# Mutations in a minibinder against a Prevotella pyrophosphokinase

The starting design is a 65-residue minibinder that lies against a mostly helical surface of its target, 2-amino-4-hydroxy-6-hydroxymethyldihydropteridine pyrophosphokinase from Prevotella. All structures and binding effects described here are computed, and none has been measured.

Target sequence: MVMHQVILSLGANYQAEKNLPEAQKSLGQILFSPHYTDAIWTEPIASKRTDLYLNQLVKAQTELDFEALIKAIKEIEIWHGRTPEEREQGIVRIDIDVLEFDGVHHHQRDWERPYVKDLLPQL

Starting binder sequence: SESAEERNRRAFLAVLTAAAVRAAREGKGEAARREVLERARLYVSPEEVEAFARDLERELEKVRQ

Predicted complex (target, then binder):
């Protein structure tokens, strides 16, 4: 069995205390042995919105290759309410990004964000 | 052994099943079932969609009970 080591980020700025746990359950369909960090409230990078984000990281394993993982994550985001209308309003029920896949960094700008630096030691 | 494509299809169908079950707990199971079956056609053959539809209906019946 081929297992890939991954680190994902989760973020939500709308009903976040409900939406993060719900997303975690959905990720359970594709993640093995997940280790979630604390979730912390952070300021949004885009200054035009005042909604705080609830951010969290997870380290886990997956059987999915990178492209399949991206597609599965997009399906999860869709079913958790990622709509064009809400995106235009800046409402984020859940965003899930792959930060690392088998030791290779992705979303490199996100690695510089304070919340990622703050939470990584918990993994 | 299971091929990478078989693993991918299994994972996609599991994600879709979980989505439909979640929607059913909110009283939206019939609409979600239709949408999930539409999306399943993007990933699997017609025969696999038929098998998936039967499995999905069994899961949704558990939520209704």
């Amino acid at each position: 069995m081929v297992m890939h080591q991954v680190i994902l980020s989760l973020g939500a700025n709308y009903q976040a205390e409900k939406n993060l746990p719900e997303a975690q359950k959905s990720l359970g369909q594709i993640l093995f042995s997940p280790h979630y960090t604390d979730a912390i409230w952070t300021e949004p990078i885009a200054s035009k919105r005042t909604d705080l984000y609830l951010n969290q990281l997870v380290k886990a394993q997956t059987e999915l290759d990178f492209e399949a993982l991206i597609k599965a994550i997009k399906e999860i985001e869709i079913w958790h309410g990622r709509t064009p209308e809400e995106r235009e309003q800046g409402i984020v029920r859940i965003d899930i990004d792959v930060l690392e896949f088998d030791g290779v960094h992705h979303h490199q700008r996100d690695w510089e964000r304070p919340y990622v630096k703050d939470l990584l030691p918990q993994l | 052994s299971e091929s990478a494509e078989e693993r991918n299809r299994r994972a996609f169908l599991a994600v879709l099943t979980a989505a439909a079950v979640r929607a059913a707990r909110e009283g939206k199971g019939e609409a979600a079932r239709r949408e999930v079956l539409e999306r399943a056609r993007l990933y699997v053959s017609p025969e696999e969609v038929e098998a998936f539809a039967r499995d999905l209906e069994r899961e949704l019946e558990k939520v209704r009970q």

Along the binder's first helix, R7 and R10 meet target E63, the latter through a salt bridge. Binder N8, A11, F12 and V15 cover a stretch formed by target L64, A68, K71, A72 and I76. Farther along, binder A18 rests on target Q29, and binder R22 reaches target E22, W79 and H80. Both binder helices surround target W79, using L16, A19, E35, V36 and R39, while binder R39 and Y43 make polar contacts with target E75.

## 1. A14→L

The predicted call for A14→L, in the binder's first helix, is reduced binding. Alanine only grazes target Q29, and leucine does no more despite its larger hydrophobic surface. The contacts show no benefit from the extra bulk, though they do not explain the loss. The starting design is kept.

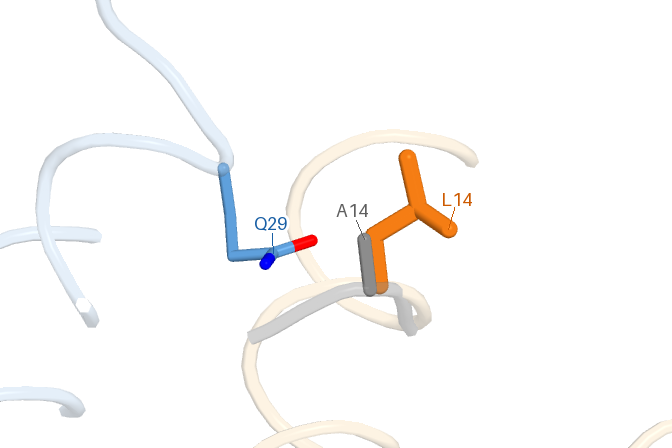
Binder A14→L beside target Q29, with the old side chain in gray, the new one in orange and target residues in blue. Only one of the repeated predictions is pictured each time, with dashes for its possible hydrogen bonds; the description keeps to bonds found in a majority of the models.

## 2. A19→V

The A19→V variant's engagement with the target likely fades sharply. Binder A19, in the first helix, sits against target W79, whereas the valine variant has no reliable modelled placement. Valine branches close to the backbone, so a plausible inference is that it crowds a spot where the tryptophan ring leaves room for little more than a methyl group. Alanine stays.

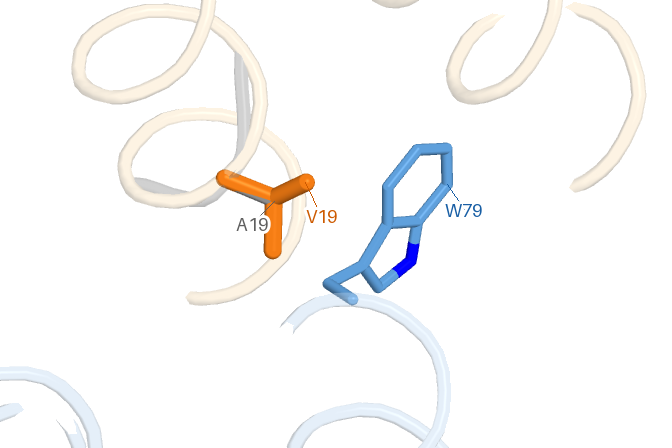
Binder A19→V near target W79, with the variant laid onto the earlier design's pose.

## 3. E35→F

With E35→F in its second helix, the binder is predicted to hold the target far more loosely. Both side chains lie against target W79, but the surrounding contacts shift. Binder A23 gains contact with that tryptophan, binder N8 reaches target L64, and binder E2 is no longer near the like charge of target E63. However, target W79 loses its contact with binder L16 and its backbone hydrogen bond with binder R22. The added ring may disturb the fit around the tryptophan, or the glutamate's charge may be missed. The mutation is dropped.

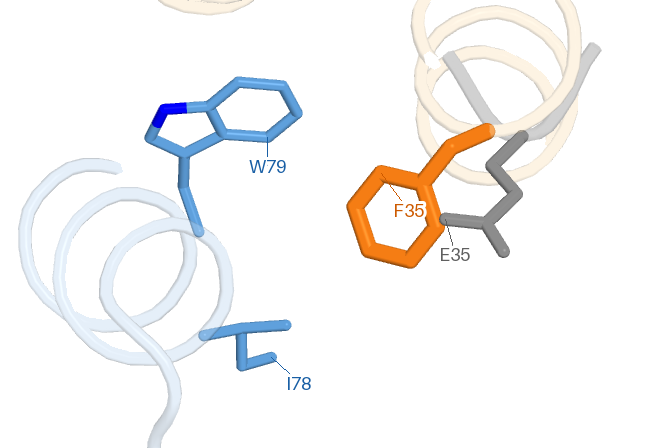
Binder E35→F with target I78 and W79.

## 4. A11→I/L16→N/E26→D

Carrying A11→I/L16→N/E26→D, all in the first helix, the binder is expected to fall far short of the best design so far. Beforehand, binder A11 rests on target L64, binder L16 rests on target W79, and binder E26 has no consistent partner. The variant cannot be placed on the target with confidence. Crowding at position 11 or a polar amide replacing hydrophobic contact at 16 could be responsible, but the effects cannot be separated. None of the mutations is kept.

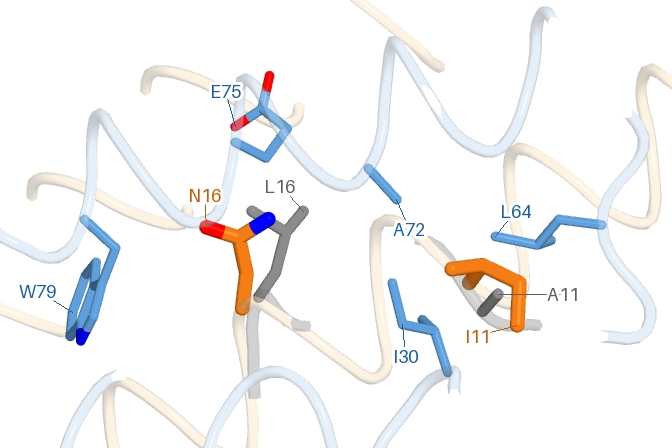
Binder A11→I/L16→N with target I30, L64, A72, E75 and W79.

## 5. V15→I

For V15→I, the prediction is enhanced binding. Valine, in the middle of the binder's first helix, contacts target I76. Isoleucine keeps that contact and extends to target I30, A72 and E75, while neighbouring binder L16 also gains contact with target E75. The extra carbon appears to fill a largely hydrophobic recess between target helices more completely. This becomes the best design so far, and I15 is carried forward.

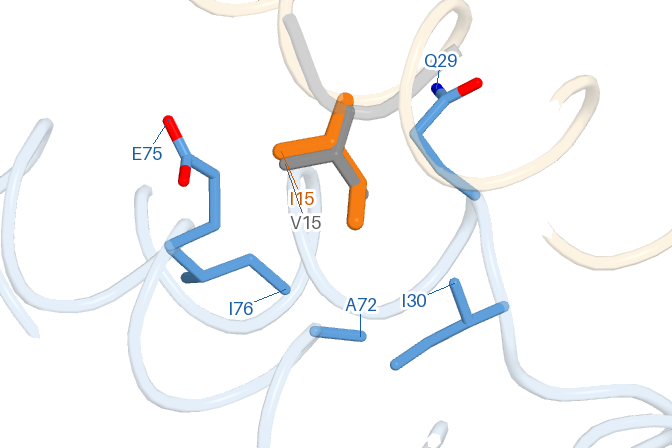
Binder V15→I among target Q29, I30, A72, E75 and I76.

## 6. E26→L

Engagement likely remains steady in the E26→L variant. In the best design so far, binder E26, late in the first helix, lies near the like charge of target E22. Leucine removes that pairing but finds no lasting contact of its own, and binder R22 stops resting against target H80. These changes may offset each other, or both may matter little. Glutamate is retained.

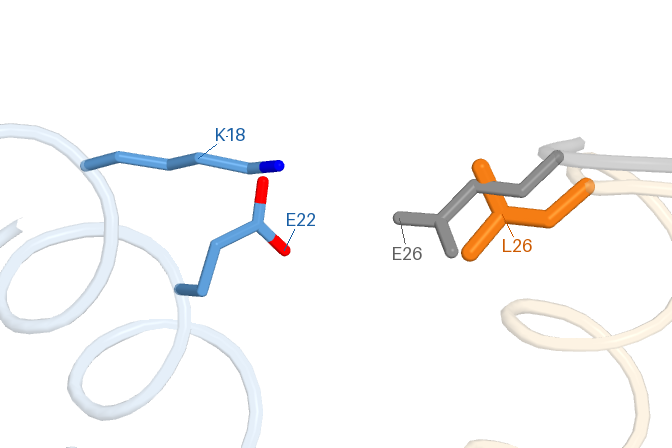
Binder E26→L with target K18 and E22.

## 7. N8→K

Once N8→K is introduced, the modelled binder holds the target much more loosely. In the best design so far, this asparagine early in the first helix just brushes target L64 and A68. With lysine, no dependable bound arrangement emerges. A long, positively charged side chain may be hard to accommodate beside these nonpolar residues and nearby target K71. The mutation is set aside.

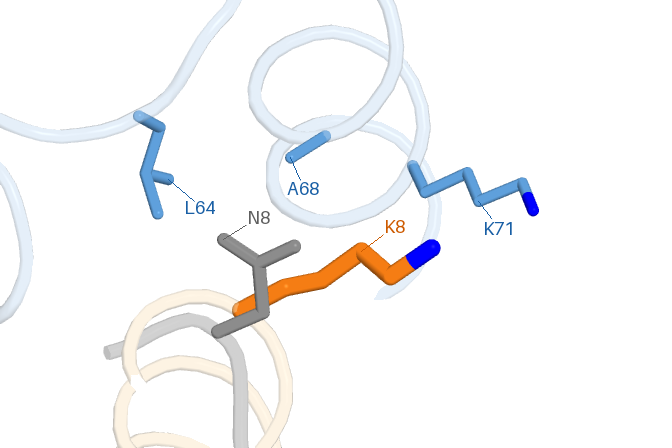
Binder N8→K with target L64, A68 and K71.

## 8. A32→I

With A32→I included, the binder is expected to track the best design so far closely. Alanine in the second helix makes only glancing contact with target W79, whereas isoleucine settles against it. Meanwhile, binder R39 loses its close packing with target E75. The larger side chain seems to be tolerated, perhaps trading one contact for another, and is not carried forward.

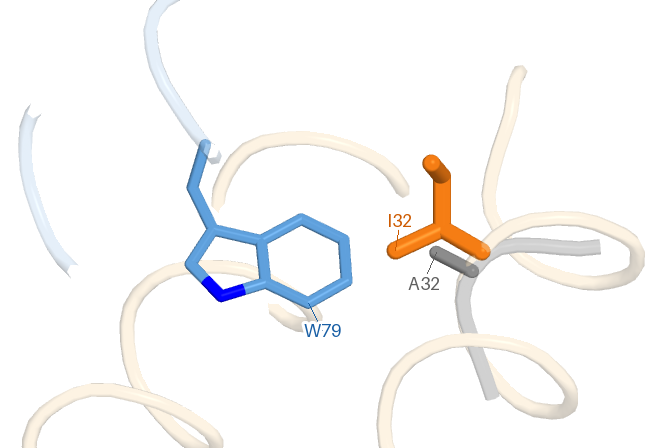
Binder A32→I beside target W79.

## 9. E35→S

The computed verdict on E35→S is reduced binding. Serine still touches target W79, but binder R39 no longer lies snugly against target E75. Since a small polar residue and a large aromatic one both do worse here, bulk alone is an unlikely explanation. Glutamate may help position binder R39, one helical turn away, through charge attraction. Binder E35 stays.

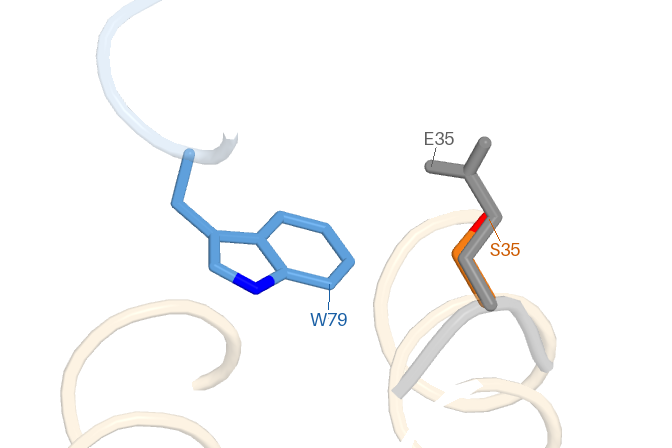
Binder E35→S beside target W79.

## 10. R7→Y/A14→N/A32→I

The R7→Y/A14→N/A32→I variant's hold on the target likely weakens greatly. Before the change, binder R7 lies against target E63, while binder A14 and A32 skim target Q29 and W79, respectively. Afterwards, the binder's position is too uncertain to assign contacts. A32→I alone is roughly neutral, which points toward the first-helix mutations or the combination. Losing a positive charge beside target E63 is one possible cause. The set is discarded.

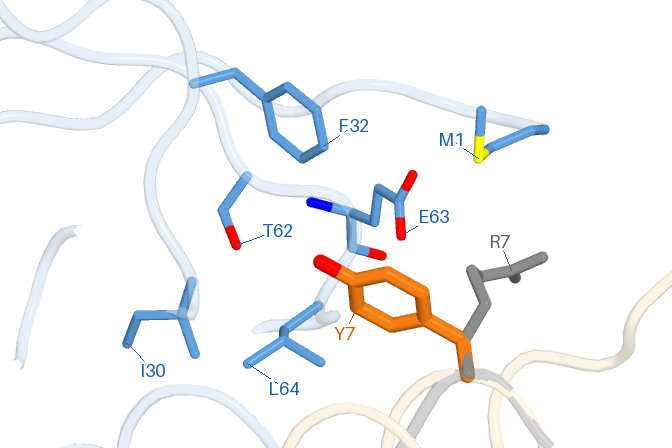
Binder R7→Y near target I30, F32, T62, E63 and L64, with the variant laid onto the earlier design's pose.

## 11. A18→E

Once A18→E is in place, the binder is predicted to grip the target more tightly. Alanine at this first-helix position contacts target Q29. Glutamate preserves that contact and also reaches target S26, lying against it and forming a hydrogen bond. Binder R22 gains a hydrogen bond to target H80 as well. A longer hydrogen-bond acceptor appears to suit this polar edge of the site. E18 joins I15 in the best design so far.

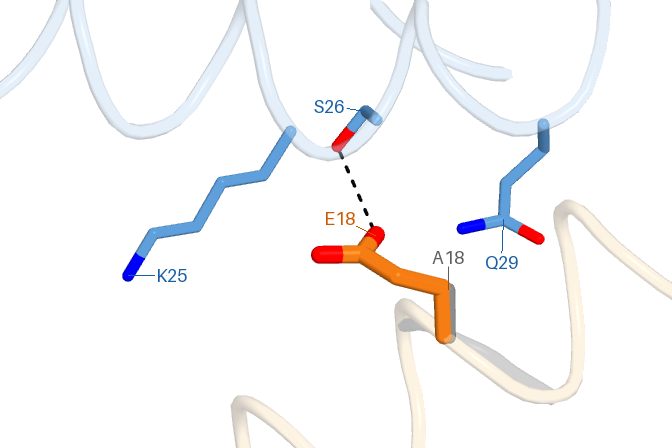
Binder A18→E with target K25, S26 and Q29.

## 12. I15→N

As long as it carries I15→N, the binder is expected to trail the best design so far by a wide margin. Isoleucine nestles among target I30, A72, E75 and I76, while the asparagine variant yields no trustworthy model of the complex. Burying an amide without hydrogen-bond partners is costly. The order of isoleucine, then valine, then asparagine suggests that this recess rewards hydrophobic filling. Isoleucine is kept.

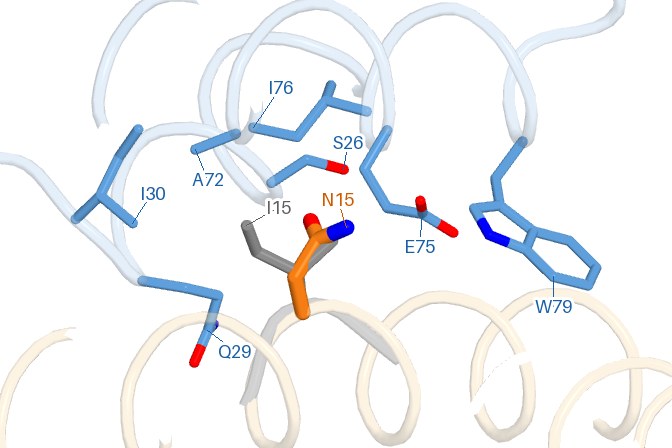
Binder I15→N among target I30, A72, E75, I76 and their neighbours, with the variant laid onto the earlier design's pose.

## 13. S3→T/F12→I/L16→F

The predicted call for S3→T/F12→I/L16→F is stronger binding. Binder position 3, in a loop, has no persistent target contact with either side chain. In the first helix, binder F12 touches target K71 and A72, and isoleucine keeps only the A72 contact. Binder F16 meets target E75 and W79 as leucine does, and binder N8 now rests on target A68.

An aromatic ring may complement the tryptophan better, and a smaller residue at 12 may let the helix settle closer, but no single mutation can be credited. All three are carried forward in the best design so far.

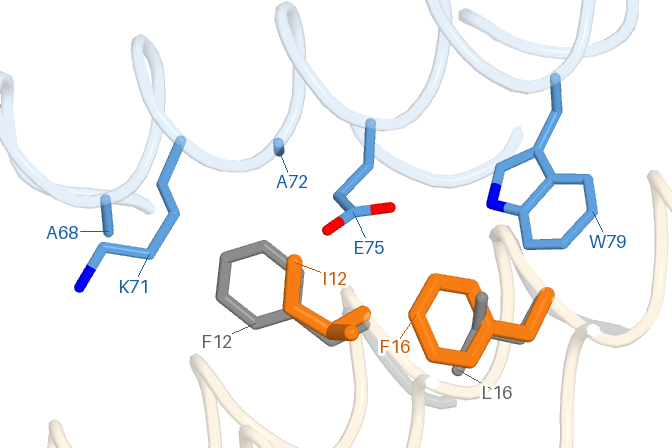
Binder F12→I/L16→F with target A68, K71, A72, E75 and W79.

## 14. E35→Y

The E35→Y variant's engagement likely fades. Tyrosine, like glutamate, contacts target W79. Binder R22 gains a salt bridge and a backbone hydrogen bond with target E22, plus contact with target K25. However, binder F16 parts from target W79, and binder E18 loses both its hydrogen bond and its packing with target S26. As with phenylalanine and serine, touching the tryptophan is not enough, which suggests that glutamate supports the surrounding arrangement. It is retained.

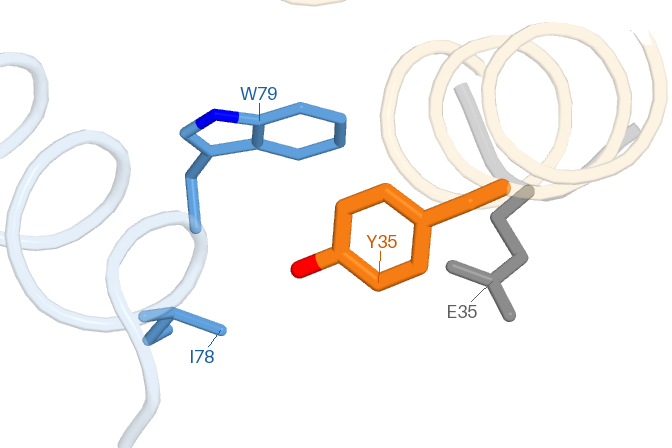
Binder E35→Y with target I78 and W79.

## 15. R22→K

With R22→K, the binder is computed to bind more loosely. This first-helix arginine hydrogen-bonds to the backbone of target W79 and to target H80, against which it also rests. Lysine instead forms a salt bridge with target E22. Binder E26 is no longer near that target glutamate, but binder I15 loses touch with target I30. Positive charge alone seems insufficient, probably because lysine cannot reproduce the hydrogen bonding of arginine's broad, flat guanidinium group. Arginine stays.

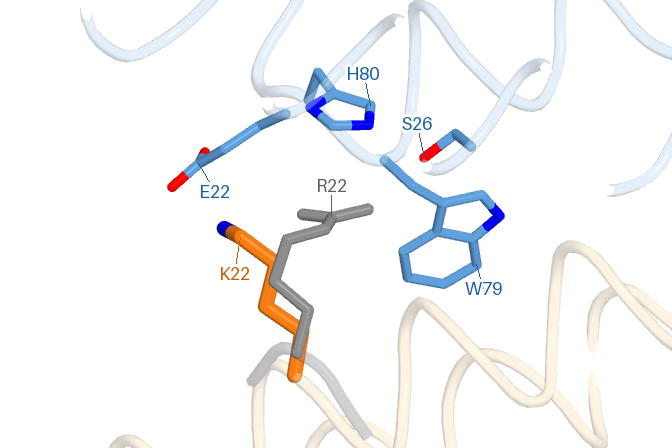
Binder R22→K with target E22, S26, W79 and H80.

## 16. N8→S

A binder that includes N8→S is expected to perform about as well as the best design so far. Asparagine rests on target A68, while serine makes only faint contact with target L64 and A68. Taken with the lysine result, this suggests that the position accepts compact, neutral polar residues and depends little on asparagine's particular contact. The mutation is not adopted.

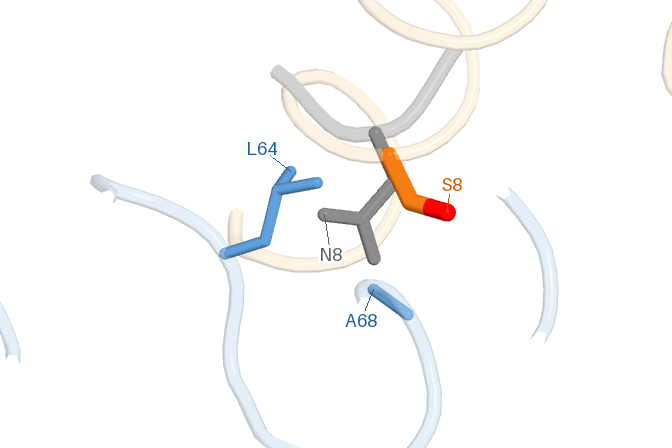
Binder N8→S with target L64 and A68.

## The final design and what the target favors

The best design overall is design 13, which differs from the start by S3→T/F12→I/V15→I/L16→F/A18→E. It is predicted to bind far better than the starting design, and its interface is modelled with confidence.

Final binder sequence: SETAEERNRRAILAIFTEAAVRAAREGKGEAARREVLERARLYVSPEEVEAFARDLERELEKVRQ

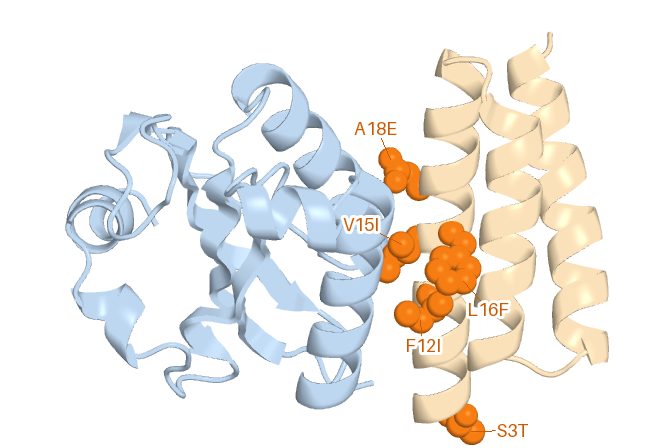
The whole final complex, with the target in pale blue, the binder in pale orange and the side chains that differ from the start as orange spheres.

The predictions favor a hydrophobic stripe on the binder's first helix, centred on an isoleucine at 15 that reaches target I30, A72 and I76. Binder A11, I12 and F16 extend the stripe, although the last two are supported only as part of a combined change. Around target W79, the favored binder residues are a small alanine at 19 and a glutamate at 35.

Polar contacts frame this core. The predictions favor binder E18 facing target S26, and binder R22 bonding to target H80 and the W79 backbone. Binder R10 pairs with target E63, binder R39 and Y43 engage target E75, and binder V36 contacts target W79, though these positions are not tested by mutation.

The changes to avoid, on these predictions, are a polar amide at binder position 15, leucine at 14, valine at 19, lysine at 8 or 22, and an aromatic residue or serine at 35. Added hydrophobic bulk at 26 or 32 is tolerated but brings no expected gain.